Substitutions in a Minibinder Against a PhnB-like Domain-Containing Protein

The target is a PhnB-like domain-containing protein.

Target sequence: MVTRLNPYLNFRDEARQAIGFYRDVFGGEVTISTFADFQASEDPADADKVMHSQLESPTGLVLMAADTPSSMEVPTGAGFSISLSGEQSDDAELRGYWDKLSSSGSVTVPLEVAPWGDAFGMCVDGFGVSWLVNIAGAARA

Starting binder sequence: NNNSRERAQRIAAIYIFSQYLIGFFIQQGLEFSDKALAMLEFLIEMMRENGVLSEEIEELYRKVMEEESPKLFFRLILLIQKRLSKQ

Computed backbone of the complex, before any changes:
């Protein structure tokens, strides 16, 4: 098992074009869900906007992208966030990364066992990049 | 404006977690698993702790928990995201 690095990119309106371009670069399969697909918004301006999309390349690369609802600013500082994920066997590695990332900036959610049993935390590093860390199966020993 | 920056970071964290939850829910086939429900509750608590939880959001959250409807789930998340944009 290896730790995974999973970028999530935010766009005003171009997530569909972007994820399609990344598929052309990396290959693989794309899934796209719009606000209309689940009747999540009744605002016609949101209907075709991408609520969530994901590229999974043949070599295992993962990229995600979404658009911003029409009356909002793009909500993250750098315009993206990155999750680090792994299993119990990756715990020491992931906590090592967490210590360095979080100490450079600020913690928004402390890395602790979450209600779903994983260790989960969020921080913003010293360069303004938002990170999430999830360690699966990190329940009490 | 340290208070404004810290609040903006906490609001951004709620928004980012909502995207993380959307991704998880879709990837799991729109299933209201114990994990999905716990993550949704965690999202609501983040909003409560930061003073951005509204009665409208609480009411829709209750309906999602009772009916386990994917449509209501995504409407709830969008309502949350729009609420956060006013902060």
């Amino acid at each position: 098992m290896v730790t995974r690095l999973n970028p999530y990119l935010n766009f005003r309106d171009e997530a569909r074009q972007a994820i399609g371009f990344y598929r052309d670069v990396f290959g693989g399969e794309v899934t796209i869900s719009t606000f209309a697909d689940f009747q999540a918004s009744e605002d016609p301006a949101d209907a075709d906007k991408v609520m969530h999309s994901q590229l999974e390349s043949p070599t295992g690369l993962v990229l995600m992208a979404a658009d911003t609802p029409s009356s909002m600013e793009v909500p993250t500082g750098a315009g993206f966030s990155i999750s680090l994920s792994g299993e119990q066997s990756d715990d020491a590695e992931l906590r090592g990364y967490w210590d360095k990332l979080s100490s450079s900036g600020s913690v928004t959610v402390p890395l602790e066992v979450a209600p779903w049993g994983d260790a989960f935390g969020m921080c913003v590093d010293g360069f303004g990049v938002s990170w999430l860390v999830n360690i699966a199966g990190a329940a009490r020993a | 404006n340290n208070n404004s920056r810290e609040r903006a970071q906490r609001i951004a964290a709620i928004y980012i977690f909502s995207q993380y939850l959307i991704g998880f829910f879709i990837q799991q086939g729109l299933e209201f698993s114990d994990k999905a429900l716990a993550m949704l509750e965690f999202l609501i608590e983040m909003m409560r702790e930061n003073g951005v939880l509204s009665e409208e959001i609480e009411e829709l959250y209750r309906k999602v928990m009772e009916e386990e409807s994917p449509k209501l789930f995504f409407r709830l998340i969008l309502l949350i995201q729009k609420r956060l944009s006013k902060q």

Every structure and every change in binding described here is a computed prediction, not a measurement.

1. Checked in silico, F74Y looks like a downgrade from the starting design, which is our first baseline. Binder Phe74, on helix 4, rests against target Phe38 and Met51. Tyrosine adds only a hydroxyl, yet it finds no stable contact, and binder Lys71 and Arg75 lose their hydrogen bonds to target Gln39. The likely reason is that this nonpolar patch has neither room nor a partner for a polar tip.

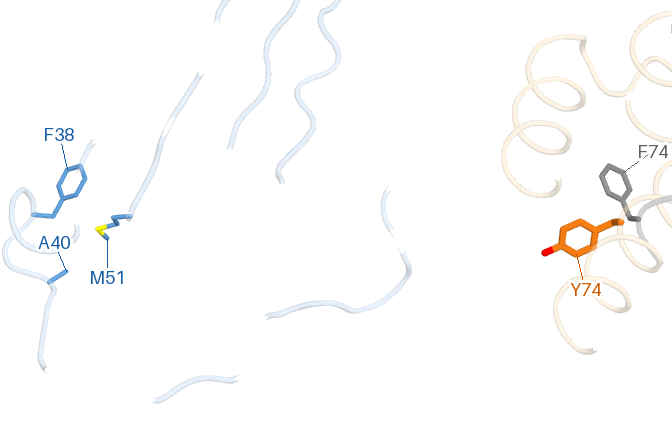
F74Y beside target Phe38, Ala40 and Met51, with the old side chain in gray, the new one in orange and target residues in blue. Only one of the repeated predictions is pictured each time, with dashes for its possible hydrogen bonds; the description keeps to bonds found in a majority of the models.

2. Engagement of the target by the A12V/I16F mutant is predicted to wane. On helix 1, binder Ile16 lies against target Thr76, Ser81, Met122 and Leu132. Phenylalanine keeps Ser81 but exchanges the others for target Pro75, Phe80 and Ser130, while binder position 12 only grazes the target as either alanine or valine. Leaving the hydrophobic Met122 and Leu132 may be the cost, although the two substitutions cannot be judged separately.

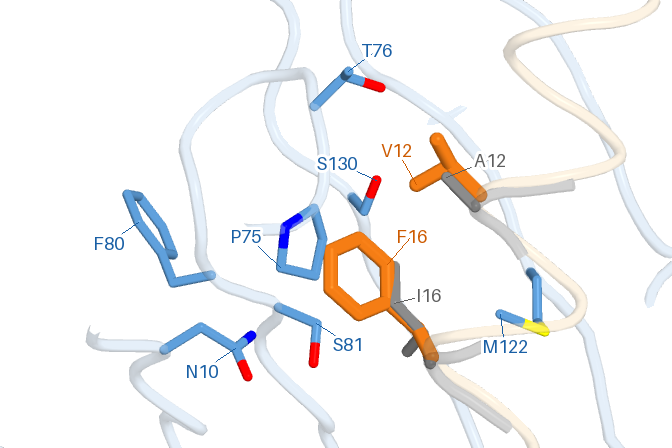
A12V/I16F, with target residues including Pro75, Thr76, Phe80, Ser81 and Met122.

3. Relative to the baseline, F74L is predicted to disfavor complex formation. Leucine still touches target Phe38 and Met51, but binder Ile22 parts from target His52 and binder Leu78 from target Ser41, while new contacts form elsewhere. Being hydrophobic is apparently not enough at position 74: a short, branched side chain may cover the patch less well than a flat ring.

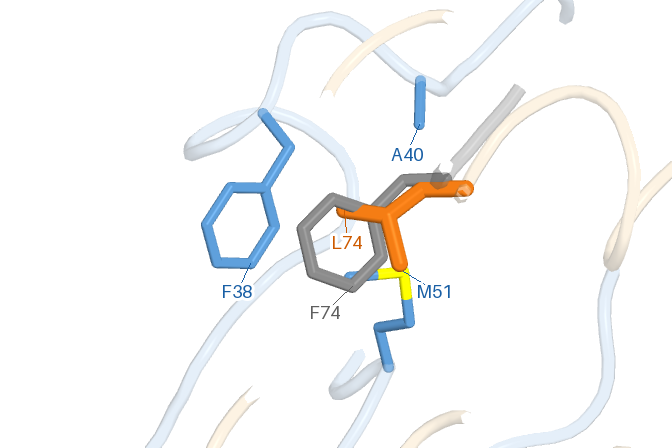
F74L with target Phe38, Ala40 and Met51.

4. In silico, F74M looks like a wash, and the baseline stays. Methionine preserves the contacts with target Phe38 and Met51, and binder Lys82 gains a salt bridge to target Glu42. Leucine touches the same patch yet fares worse, which suggests that shape matters: a long, flexible, nonpolar chain can probably follow the surface that the ring covers.

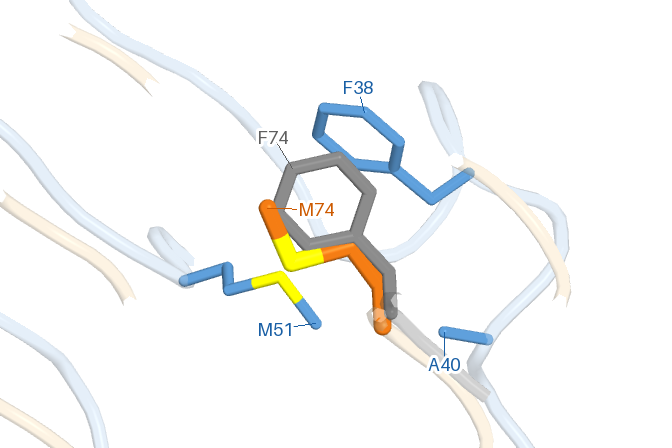
F74M with target Phe38, Ala40 and Met51.

5. With A13W, predicted engagement of the target falls sharply. Binder Ala13, on helix 1, sets its methyl group against target Thr108 and Met122. Tryptophan retains only Thr108, binder Gln9 loses target Ser106 and Val124, and binder Phe42 loses target Phe120. When a larger residue costs its neighbors their contacts, the natural inference is that it props the two surfaces apart.

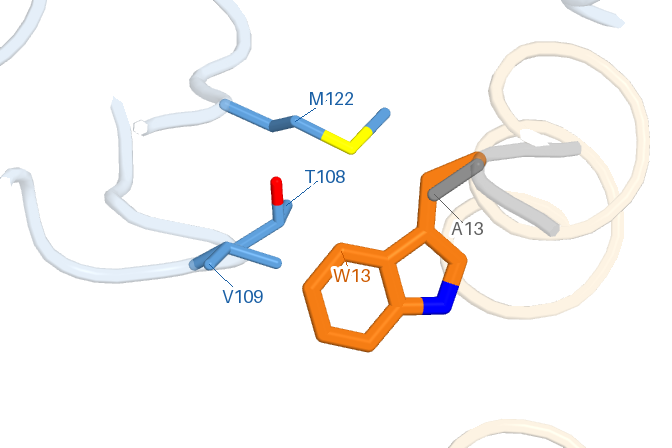
A13W with target Thr108, Val109 and Met122.

6. Compared with the baseline, I16T seems in the model to disfavor the complex. Threonine branches as isoleucine does, but it is shorter and carries a hydroxyl. It still reaches target Met122 and Leu132, yet no longer meets target Thr76 or Ser81. It probably underfills the site while bringing a polar group close to nonpolar side chains.

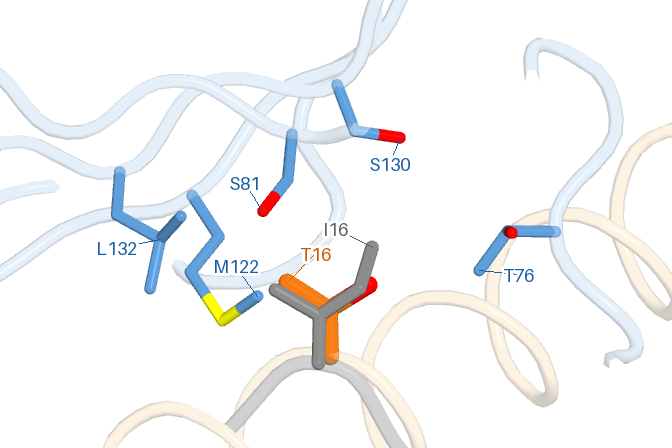
I16T with target Thr76, Ser81, Met122, Ser130 and Leu132.

7. By computation, K82L looks about even with the baseline and is not kept. Binder Lys82, on helix 4, leans on target Met72, presumably through the hydrocarbon part of its side chain, and leucine does the same. A new hydrogen bond from binder Gln27 to target Glu56 brings no evident benefit. The positive charge at position 82 thus appears dispensable.

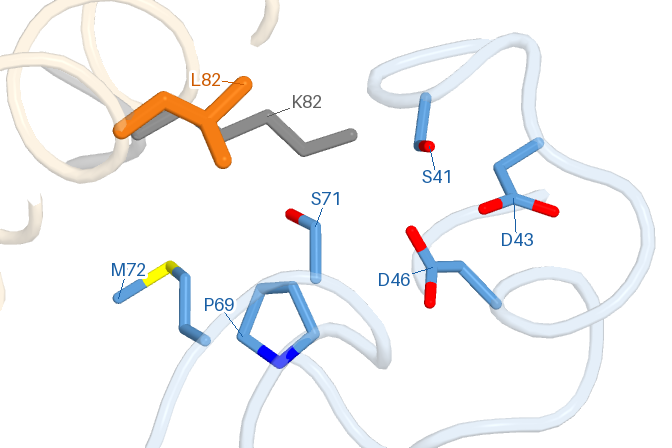
K82L, with target residues including Pro69, Ser71 and Met72.

8. Engagement of the target by the Q9E/Q19R mutant is predicted to intensify, and it becomes the baseline. Both positions lie on helix 1. Binder Glu9 keeps the hydrogen bond to target Ser106 and the contact with target Val124. Binder Arg19, like the glutamine, touches target Tyr8 and hydrogen-bonds to Asn10, but it also bonds to the backbone of target Asp67. Nearby, binder Ala12 and Tyr15 settle against the target loop at Ala78. Arginine's reach may help, as may a charged acceptor for Ser106, but neither substitution can claim the gain alone.

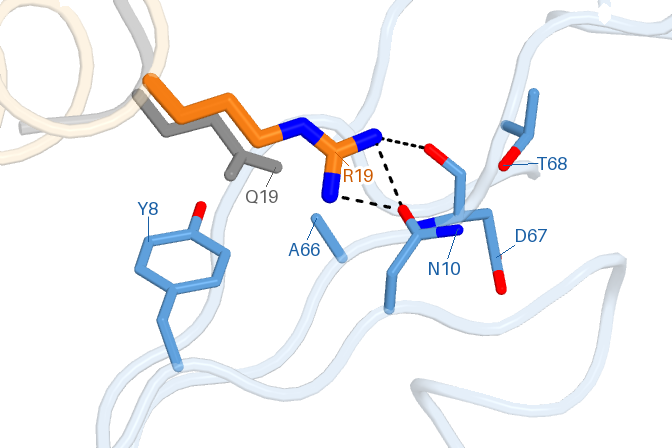
Q19R with target Tyr8, Asn10, Ala66, Asp67 and Thr68.

9. Relative to this new baseline, I22R is predicted to favor complex formation, and it too is carried forward. Binder Ile22, on helix 1, touches target His52. Arginine instead lies along target Met51 and hydrogen-bonds to its backbone. Binder Arg19 also changes partners, leaving target Asn10 and Asp67 for Ser81 and the Ala78 backbone. Arginine plausibly suits position 22 because it joins a nonpolar stem to a hydrogen-bonding tip, which isoleucine lacks.

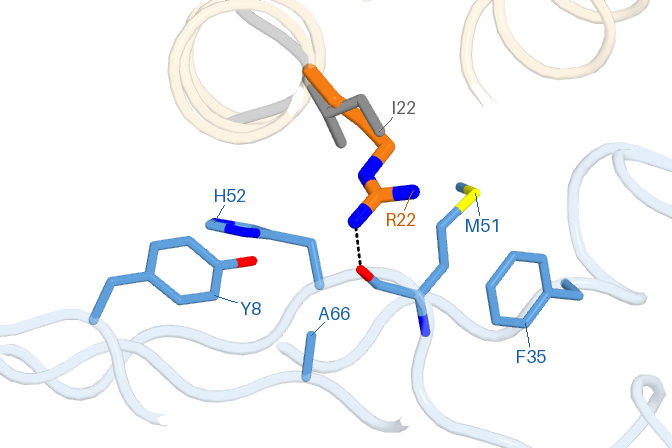
I22R with target Tyr8, Phe35, Met51, His52 and Ala66.

10. Checked in silico, R19M looks neutral, so arginine stays. Methionine gives up the hydrogen bonds to target Ala78 and Ser81 and lies against target Tyr8 and Asn10. Its neighbor, binder Tyr20, leaves target Phe120 for Tyr8, Met64 and the backbone of Asn6. Either the new contacts compensate, or arginine's hydrogen bonds are worth little once the cost of shedding water is paid.

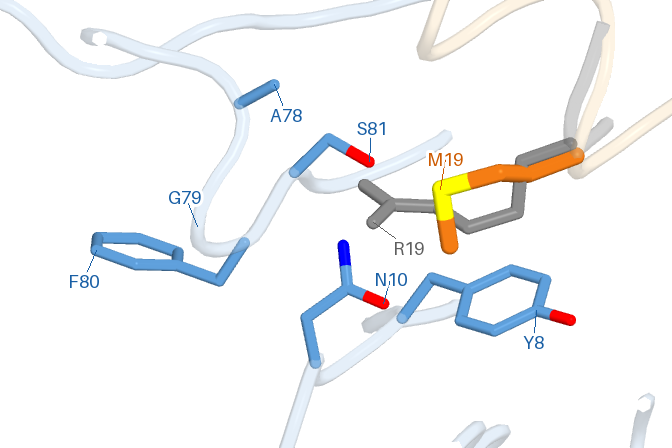
R19M, with target residues including Tyr8, Asn10, Ala78 and Ser81.

11. Predicted engagement of the target by the F17R/I26T mutant drops steeply. In the baseline, binder Phe17 nestles among target Trp116, Phe120 and Met122, while binder Ile26, farther along helix 1, touches target His52. The mutant cannot be placed reliably on the target, so there are no new contacts to interpret. Putting a charge into an aromatic, hydrophobic cluster is the likelier cause, but I26T may contribute.

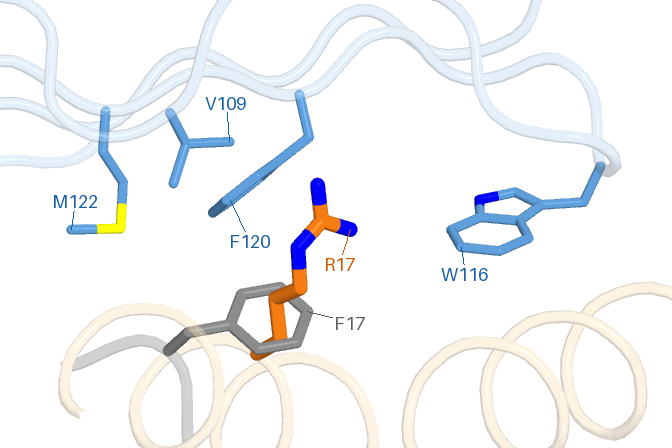
F17R with target Val109, Trp116, Phe120 and Met122.

12. Relative to a baseline that now carries Q9E/Q19R/I22R, F74Y is predicted to disfavor the complex strongly. Binder Phe74 here touches target Phe38, Ala40 and Met51, and tyrosine again holds none of them steadily. The binder shifts on the target, and even distant helix 1 contacts go, including binder Glu9 with target Val124 and binder Ile11 with target Pro75. Gains elsewhere evidently do not make the hydroxyl acceptable.

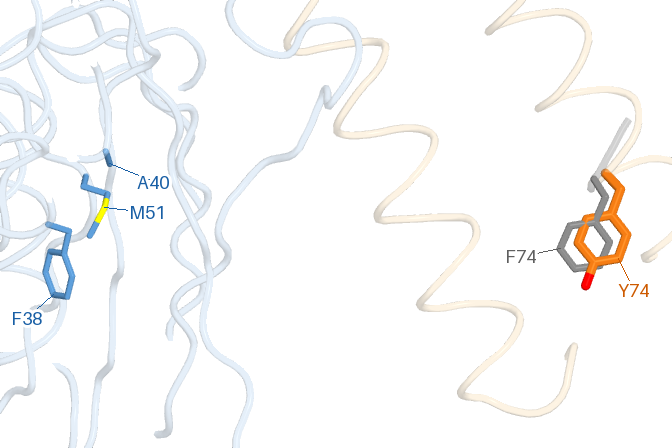
F74Y in the Q9E/Q19R/I22R binder, with target Phe38, Ala40 and Met51.

13. In silico, A38Y/L84I looks like a wash and is set aside. On helix 2, binder Tyr38 meets target Pro115 and Trp116, just as alanine does. On helix 4, binder position 84 only brushes target Pro75 with either side chain. Unlike Ala13, Ala38 seems to have space around it for a large ring, though the added bulk brings no apparent gain in this pair.

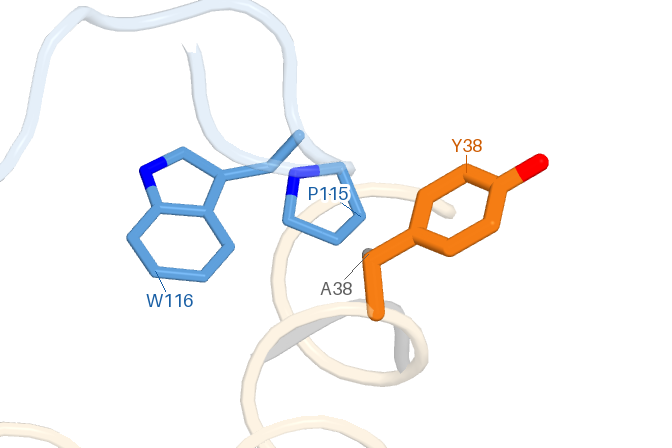
A38Y with target Pro115 and Trp116.

14. Engagement of the target by the R75Y mutant is predicted to persist about unchanged, and the baseline stands. Binder Arg75, on helix 4, forms a salt bridge with target Glu42, hydrogen-bonds to the backbone of target Gln39 and touches target Ala40. Tyrosine keeps only Glu42, which it both touches and hydrogen-bonds. The salt bridge thus looks replaceable, as is common where water competes for the charges.

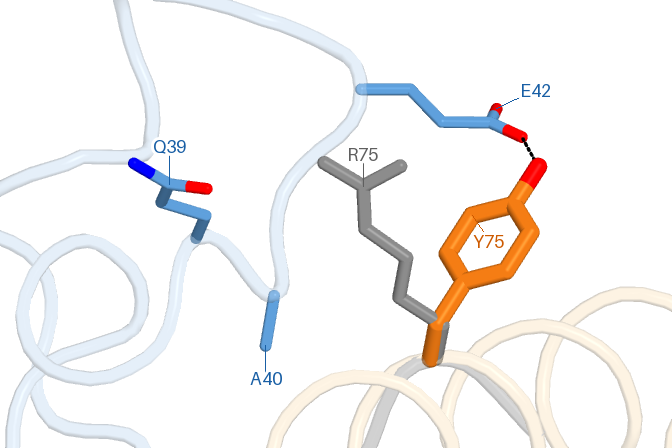
R75Y with target Gln39, Ala40 and Glu42.

15. Against the baseline, R19E/F74M seems to leave modelled complex formation essentially unaffected, and it is not adopted. Binder Glu19 stays on target Tyr8 and hydrogen-bonds to target Asn10 in place of Ala78 and Ser81, while binder Arg22 gains a hydrogen bond to Tyr8. Binder Met74 keeps target Phe38 and Met51 but not Ala40. Since F74M alone is neutral in the starting design, position 19 probably tolerates even a reversal of charge.

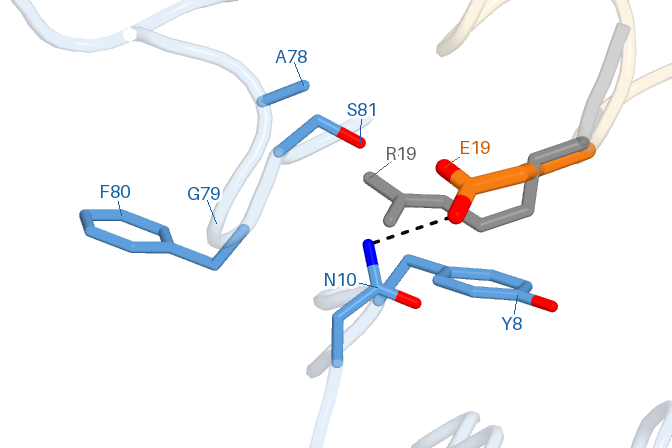
R19E, with target residues including Tyr8, Asn10, Ala78 and Ser81.

16. By computation, A13L/L78F looks like a downgrade. Binder Leu13 adds target Val109 to Thr108 and Met122. On helix 4, binder Phe78 adds target Phe35, Ala40 and Met72 to Ser41 and Pro69. However, binder Ala12 loses target Gly77 and Ala78, and binder Tyr15 loses target Met72. Crowding at position 13 would agree with A13W, but L78F could also be responsible. Touching more of the target does not guarantee a better fit.

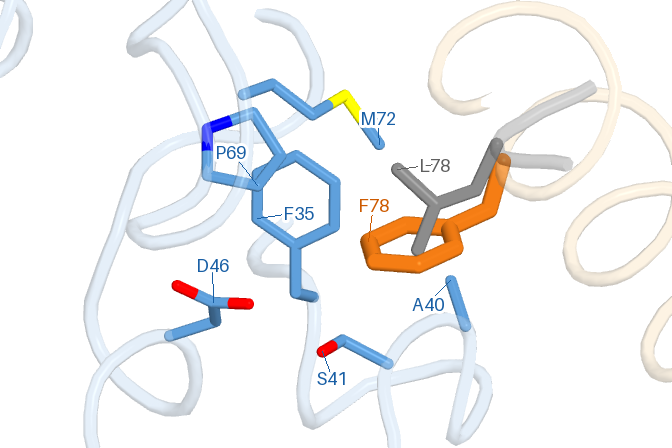
L78F, with target residues including Phe35, Ala40, Ser41, Pro69 and Met72.

17. With K71S, predicted engagement of the target holds about steady, and lysine is retained. Binder Lys71, on helix 4, lies against target Gln39, whereas serine hydrogen-bonds to the backbone of target Phe38. One modest interaction seems to replace another, which suggests that neither length nor charge is essential here.

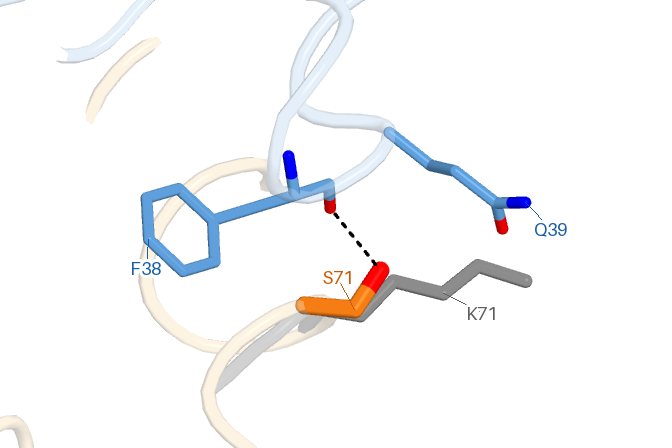
K71S with target Phe38 and Gln39.

The best design overall is the Q9E/Q19R/I22R mutant, which is predicted to bind far better than the starting design and has a confidently modelled interface.

Final binder sequence: NNNSRERAERIAAIYIFSRYLRGFFIQQGLEFSDKALAMLEFLIEMMRENGVLSEEIEELYRKVMEEESPKLFFRLILLIQKRLSKQ

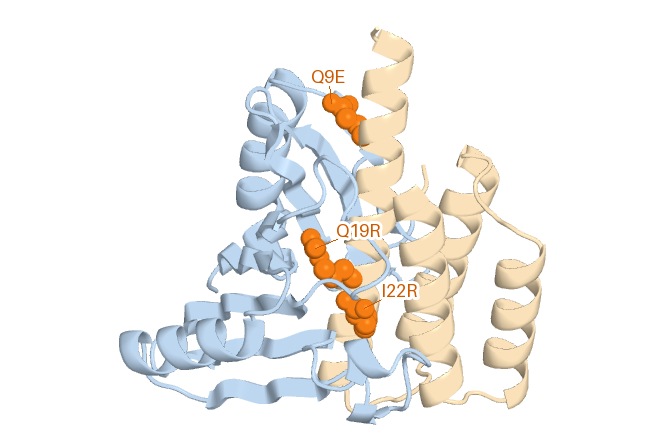
The whole final complex, with the target in pale blue, the binder in pale orange and the Q9E/Q19R/I22R side chains as orange spheres.

The predictions favor a binder whose helix 1 fits closely against the target's hydrophobic surface around Phe120, Met122 and Leu132. That means a small residue at binder position 13, isoleucine at 16 and, judging from a double mutant, a retained phenylalanine at 17. On helix 4, position 74 does best with phenylalanine or methionine against target Phe38 and Met51. Binder Lys35, Met39 and Phe42 on helix 2 gather around target Trp116, though their side-chain needs are untested.

The predicted gains come from long, charged side chains on helix 1: arginine at 22, reaching the backbone of target Met51, and the pair of Glu9 and Arg19. Once Arg22 is present, position 19 accepts other side chains that stay against target Tyr8. Binder positions 38, 71, 75, 82 and 84 tolerate the substitutions tried without benefit. The predictions argue against bulk at 13, threonine at 16, and tyrosine or leucine at 74. On the weaker evidence of paired substitutions, they also argue against an aromatic ring at 16 and a charge at 17.